The starting design is a 119-residue nanobody (VHH) against a bacterial protein of the glyoxalase/bleomycin resistance/dioxygenase superfamily. All structures and binding outcomes here are computed, not measured.

Target sequence: MKIEHVAIWVKDLETTRKFYQKYFKASVNDLYHNATKGFTSYFLTFESGARLEIMQRTDIVIGHEADSLGWAHIAFSVGSKEQVVALTERLVADGYACLNGPRLTGDGYFESVVEDPEKNLIEITE

Starting nanobody: EVQLVESGGGLVQPGGSLRLSCAASGFTLSYWGMSWVRQAPGKGLEWIGRILPFGQTDYNPSLQSLVTISRDNSKNTLYLQMNSLRAEDTATYYCARDPTRRPSSYDYWGQGTTVTVSS

This is the structural model for those sequences.
């Protein structure tokens, strides 16, 4: 079995879509809209075929609090240490935070931790 | 072994300035978010600000005009510059390694350096 997709609730669907397309090479399907439920979504497909569903609903407005249980991050493998550094530096130059690294972790991964536009955590690893 | 050692505290007059240092060993300072935190006598912890690996800073809004966080990577040392000091700035000042921008996640702390602002 494989993970077919994971999903996140976001406040700003279009900004999030543009972010993952720009920095993580996502392709996107047509917008889904259910007006009765006030729900909109995209599926973002990455080179591996794995997908990220980004979702917005008008009643979902409470963001993350510090130190919550639940899904912590999404990790993207970008192929090399050089690509980890390059993508991280591009994100920082464009105004996004790098919280950690790029560095070798204690368990032997070369990675950085960055934020998406809504401060969801992304690990960039080789 | 990871260690953080603060220095530079002492007695200072109101209106004065002081720079605190935090010497790090056992890890590369610039790979980590680092925070300054203080505790006034009989009070809880108050977050001052942090610096991230690429040099981005953010500060407690109530202190932002009075403090500056910097570091010298060649010395593996973090700094806190404080200006226009007042009696309410009397506290023990700590540096902490801050992996996730969350106070409960600080994994290493220094022992602190005491600043006394006396009139």
């Amino acid at each position: 079995m494989k993970i077919e997709h994971v999903a996140i609730w976001v406040k700003d669907l279009e900004t999030t879509r543009k972010f993952y397309q720009k920095y993580f090479k996502a392709s996107v399907n047509d917008l889904y809209h259910n007006a009765t439920k006030g729900f909109t979504s995209y599926f973002l497909t990455f080179e591996s075929g794995a997908r990220l569903e980004i979702m917005q609903r008008t009643d979902i407005v409470i963001g993350h609090e510090a130190d919550s249980l639940g899904w912590a991050h999404i990790a993207f493998s970008v192929g090399s240490k050089e690509q980890v550094v390059a993508l991280t530096e591009r994100l920082v130059a464009d105004g996004y935070a790098c919280l950690n690294g790029p560095r070798l972790t204690g368990d032997g991964y070369f990675e950085s931790v960055v934020e998406d536009p809504e401060k969801n955590l992304i690990e960039i690893t080789e | 072994e990871v260690q953080l050692v603060e220095s530079g505290g002492g007695l200072v007059q109101p209106g004065g300035s002081l720079r605190l240092s935090c010497a790090a060993s056992g890890f590369t300072l610039s790979y980590w978010g680092m925070s300054w935190v203080r505790q006034a006598p009989g009070k809880g912890l108050e977050w001052i600000g942090r610096i991230l690996p690429f040099g981005q800073t953010d500060y407690n809004p109530s202190l932002q005009s009075l403090v500056t966080i910097s570091r010298d990577n060649s010395k593996n040392t973090l700094y806190l510059q404080m200006n226009s000091l007042r009696a309410e700035d009397t506290a023990t000042y700590y540096c902490a390694r801050d992996p996730t921008r969350r106070p409960s996640s600080y994994d290493y702390w220094g022992q602190g350096t005491t600043v006394t602002v006396s009139s």

Numbering runs sequentially along each chain, following no antibody scheme. In CDR1, Y31 and W32 lean on target R103, and Y31 shares a backbone hydrogen bond with target G101. In CDR2, L52 and P53 cover target L99, P53 also meets target N100, and F54 nestles among target T88, E89, V92, C98 and P102. In CDR3, R101 touches target L99 and pairs with target E115, close to the target's like-charged K119, while binder R102 and S104 meet the loop carrying target D67.

Round 1. Could you tell me whether F54Y improves the predicted affinity of this first baseline?

Result: Yes, predicted affinity improves, and F54Y is kept. Tyrosine touches the same target residues as phenylalanine. Its hydroxyl may suit the polar T88 and E89 there, but no new contact explains the gain.

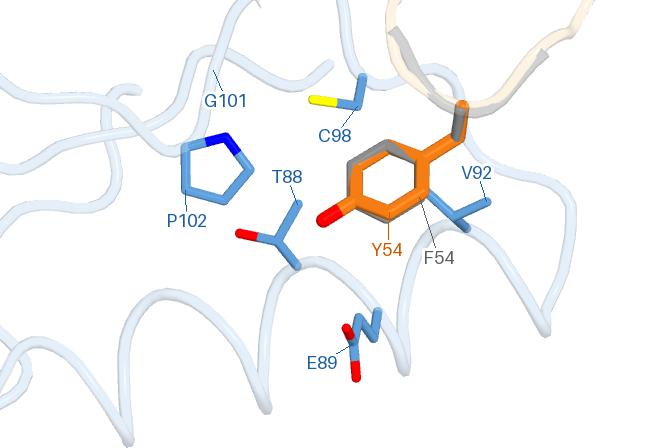
F54Y, with the old side chain gray, the new one orange, and target T88, E89, V92, C98 and P102 blue. Each close-up shows one of several predicted models, with close polar atoms joined by dashes; the text follows the consensus of the predictions, so the two can differ.

Round 2. Is predicted binding lost with P53G?

Result: Yes, it declines sharply, so P53 stays. Proline rests against target C98, L99 and N100, whereas the glycine variant cannot be placed reliably. The ring probably both supplies contact and stiffens CDR2.

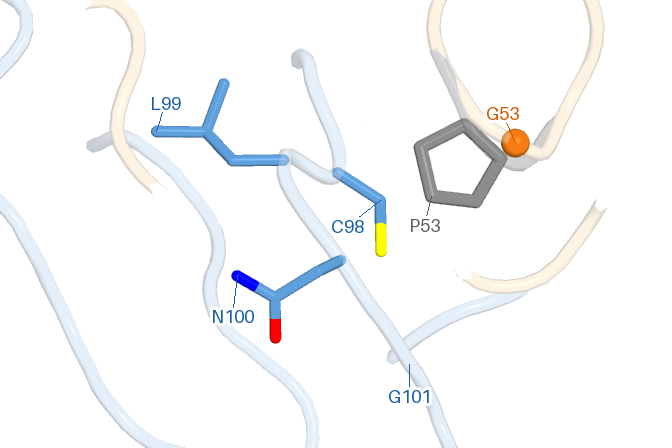
P53G beside target C98, L99, N100 and G101.

Round 3. Is the W32H variant predicted to bind more tightly than the baseline?

Result: No, about as tightly, and W32 remains. Histidine trades tryptophan's packing against target R103 for a hydrogen bond to target N100, apparently an even exchange.

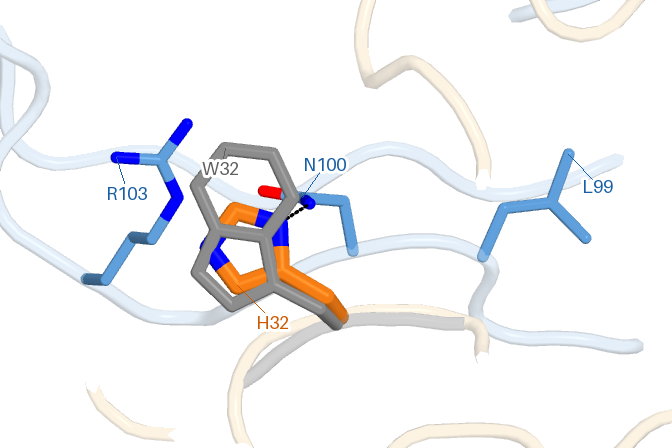
W32H beside target L99, N100 and R103.

Round 4. Would you say R101Y improves the modelled affinity?

Result: Yes, modelled affinity improves, and R101Y joins the baseline. Arginine, by now forming salt bridges with target E111 and E123, gives way to a ring that lies against target H73, V113 and L121 and hydrogen-bonds to E123. Tyrosine seems to serve both the greasy and polar parts of this patch.

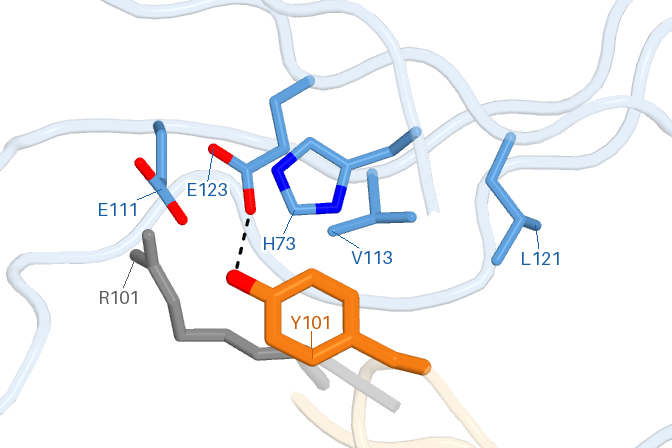
R101Y near target H73, E111, V113, L121 and E123, with the old binder laid onto the new pose.

Round 5. Is computed binding lost with L52R and Y101F together?

Result: Yes, it falls steeply, and neither is kept. Binder R52 still reaches target L99 and adds A97, but F101 retains only target L121, losing H73, V113 and the bond to E123. New polar contacts from binder Q56 and R102 do not compensate. The missing hydroxyl, the added charge or both could be responsible.

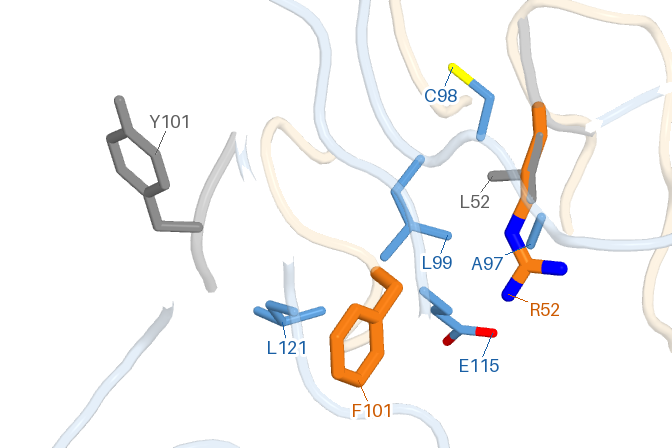
L52R and Y101F near target A97, L99, E115 and L121, with the old binder laid onto the new pose.

Round 6. Is the P53A variant expected to bind more tightly than the baseline?

Result: No, far less tightly in the model, so proline stays. Alanine holds target N100 but lets go of C98 and L99, although binder Q56 gains bonds to the target backbone. A methyl group appears to be a poor substitute for the ring.

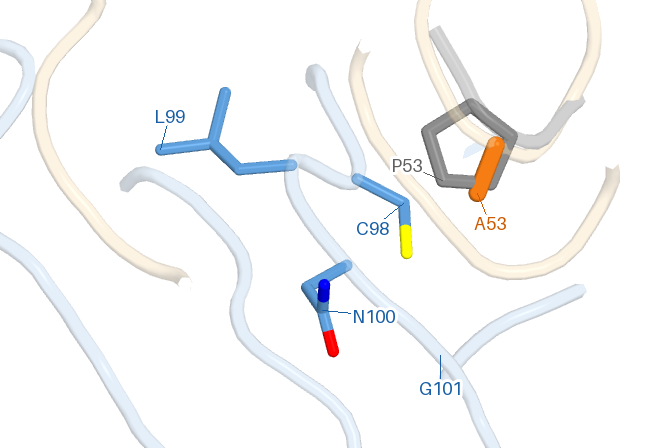
P53A beside target C98, L99, N100 and G101.

Round 7. Can you tell whether Y31Q with L52F improves predicted affinity?

Result: No, predicted affinity drops heavily, and both are discarded. Both positions keep their target partners, but contacts shift elsewhere. Despite some gains, binder P53, T100 and Y101 lose target C98, N100 and H73, respectively. The bulkier F52 might nudge the pose, though neither mutation is tested alone.

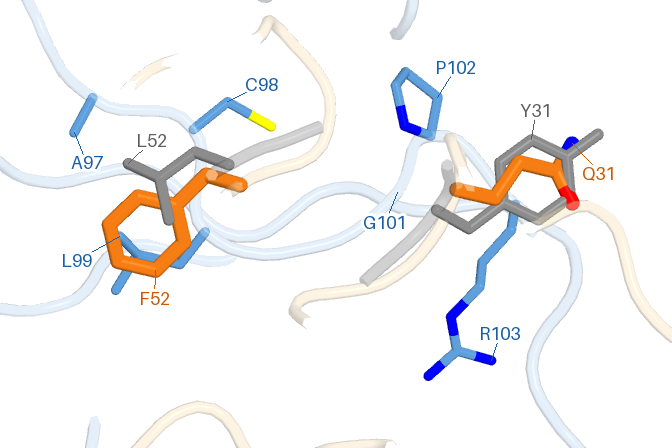
Y31Q and L52F beside target L99, G101, P102 and R103.

Round 8. Is modelled binding lost with T100P in CDR3?

Result: No, it strengthens, and T100P is carried forward. Threonine touches target N100 and V113, proline only N100, so contacts do not explain the gain. Proline may hold the loop in a useful shape.

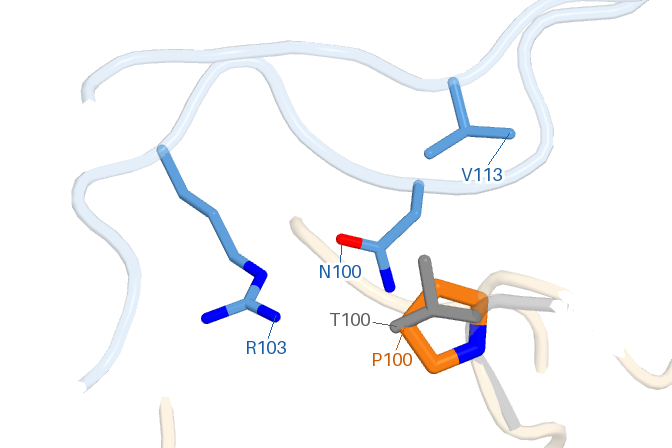
T100P beside target N100, R103 and V113.

Round 9. Does the P100I variant bind more tightly than the baseline in the model?

Result: No, it is predicted to bind less tightly, and P100 stays. Isoleucine keeps target N100 and reaches V113, which binder Y101 then loses. The branched side chain may crowd its neighbour.

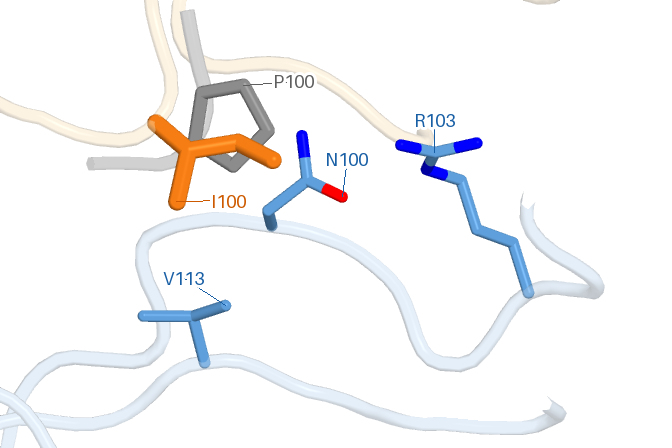
P100I beside target N100, R103 and V113.

Round 10. Would you expect Y54N with S105A to improve affinity?

Result: No, predicted affinity drops sharply, and neither is adopted. The variant has no dependable pose. Binder Y54 had occupied the site between the target's helix and P102, while S105 only grazed target D67. Losing the ring is the likelier cause, though the pairing leaves that unproven.

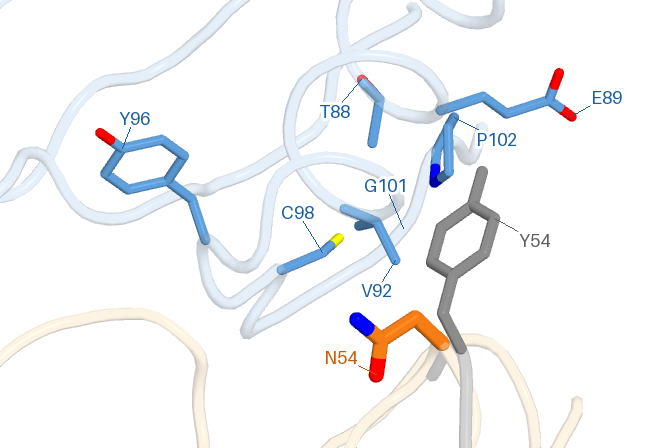
Y54N near target T88, E89, V92, C98 and P102, with the variant laid onto the earlier design's pose.

Round 11. Is predicted binding lost with D98I and R102S in CDR3?

Result: No, it increases, and both enter the baseline. Binder I98 brushes target N100 where aspartate had no stable contact, and S102 settles against target D67, which arginine only skimmed. Binder P103 gains target L99 and S105 gains a backbone hydrogen bond to D67, although Y101 loses target L121. The loop seems to seat better, with the credit belonging to the pair.

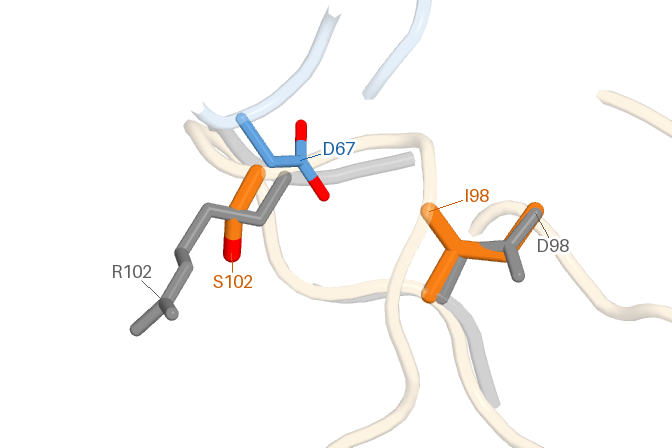
D98I and R102S with target D67.

Round 12. Is the Q56S variant computed to bind more tightly than the baseline?

Result: No, about as tightly, so Q56 remains. This CDR2 glutamine only grazes target A97 and serine makes no lasting contact, suggesting that little depends on it.

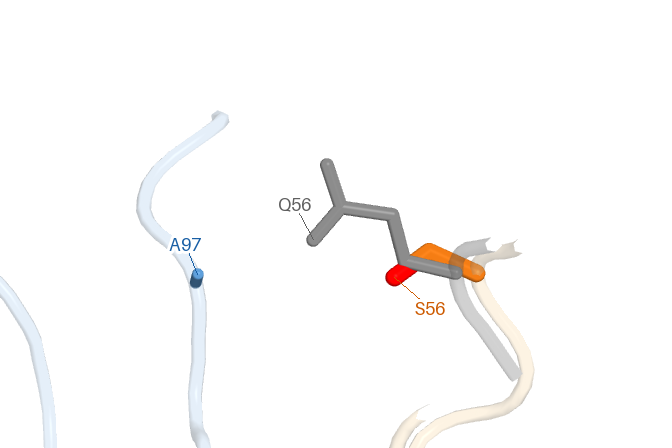
Q56S beside target A97.

Round 13. Could you say whether Y54H improves modelled affinity?

Result: No, modelled affinity drops, and Y54 stays. Histidine keeps target V92 and C98 but loses T88, E89 and P102. Its smaller, more polar ring probably fills the site less well.

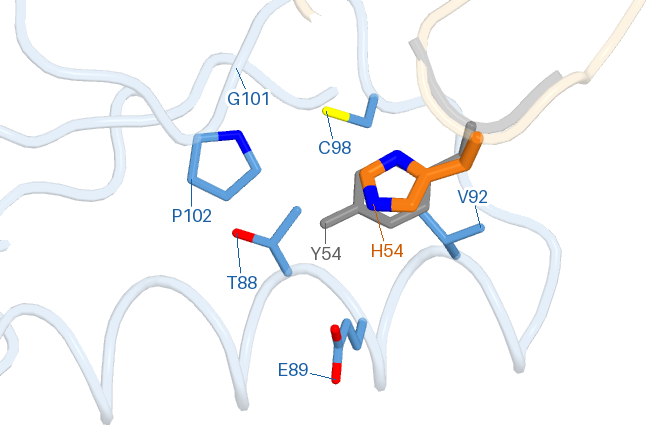
Y54H among target T88, E89, V92, C98 and P102.

Round 14. Is computed binding lost with P100Q?

Result: No, it is roughly preserved, and the baseline keeps P100. Glutamine retains target N100, adds V113 and hydrogen-bonds to target R103 and E111. Meanwhile binder Y101, S102 and P103 lose their packing against target E123, D67 and L99, respectively, which plausibly cancels the gains.

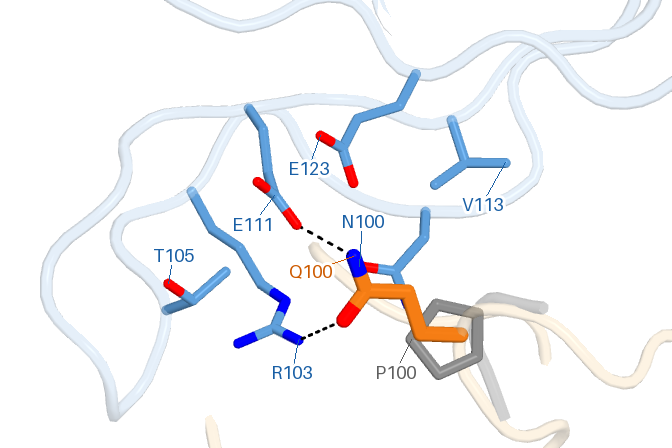
P100Q beside target N100, R103, E111, V113 and E123.

Round 15. Is the P100N variant predicted to bind more tightly than the baseline?

Result: No, less tightly, so proline stays. Asparagine also touches target N100, but gives up the same neighbouring contacts as glutamine without its new bonds, perhaps because it is one carbon shorter.

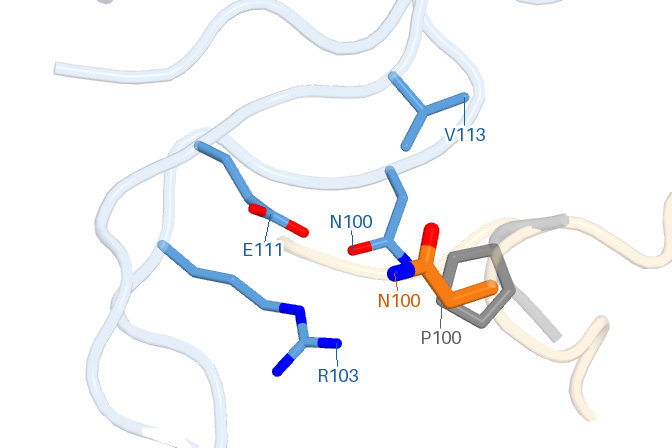
P100N beside target N100, R103, E111 and V113.

Round 16. Can you tell me whether L52Y with Y101R improves predicted affinity?

Result: No, predicted affinity drops, and neither is kept. Binder Y52 still covers target L99. R101 forms salt bridges with target E111 and E123 and keeps H73, but loses V113. Binder Q56 gains target A97, while S102 leaves target D67. Charge pairing may not replace the ring's fit, though the larger Y52 could also be the cause.

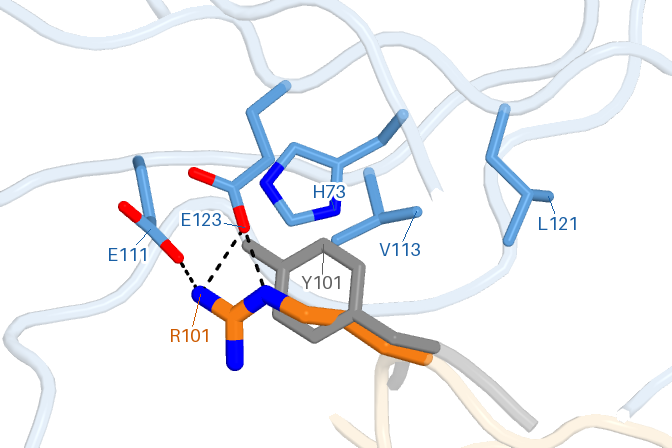
Y101R beside target H73, E111, V113, L121 and E123.

The best design overall is the baseline from round 11, carrying F54Y, D98I, T100P, R101Y and R102S. It is predicted to bind far better than the start, with a confidently modelled interface.

Final nanobody: EVQLVESGGGLVQPGGSLRLSCAASGFTLSYWGMSWVRQAPGKGLEWIGRILPYGQTDYNPSLQSLVTISRDNSKNTLYLQMNSLRAEDTATYYCARIPPYSPSSYDYWGQGTTVTVSS

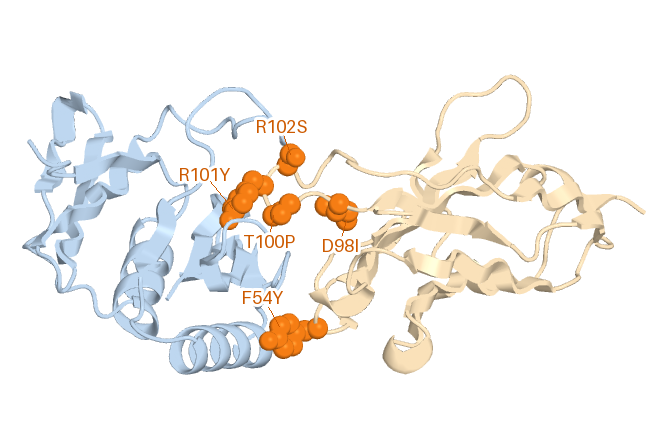
The final complex, with the target pale blue, the binder pale orange and the side chains that differ from the start as orange spheres.

The predictions favor a binder anchored by two tyrosines: Y54 between the target's helix and its C98 and P102, and Y101 against target H73 and V113, hydrogen-bonding to E111 and E123. Between them, binder P53 grips the target loop at L99 and N100, while the backbone of binder Y31 pairs with target G101. In CDR3, proline or glutamine serves best at position 100, and I98 together with S102 is favored, with binder S102, S104 and S105 gathered around target D67. The binder tolerates histidine at 32 and serine at 56.

The predictions argue against glycine or alanine at binder position 53, smaller polar residues at 54, and isoleucine or asparagine at 100. Leucine at 52 and tyrosine at 31 are the cautious choices, since their replacements fare worse but appear only in double mutations. Above all, the favored side chains fit their own patch of the target without pulling their neighbours off theirs.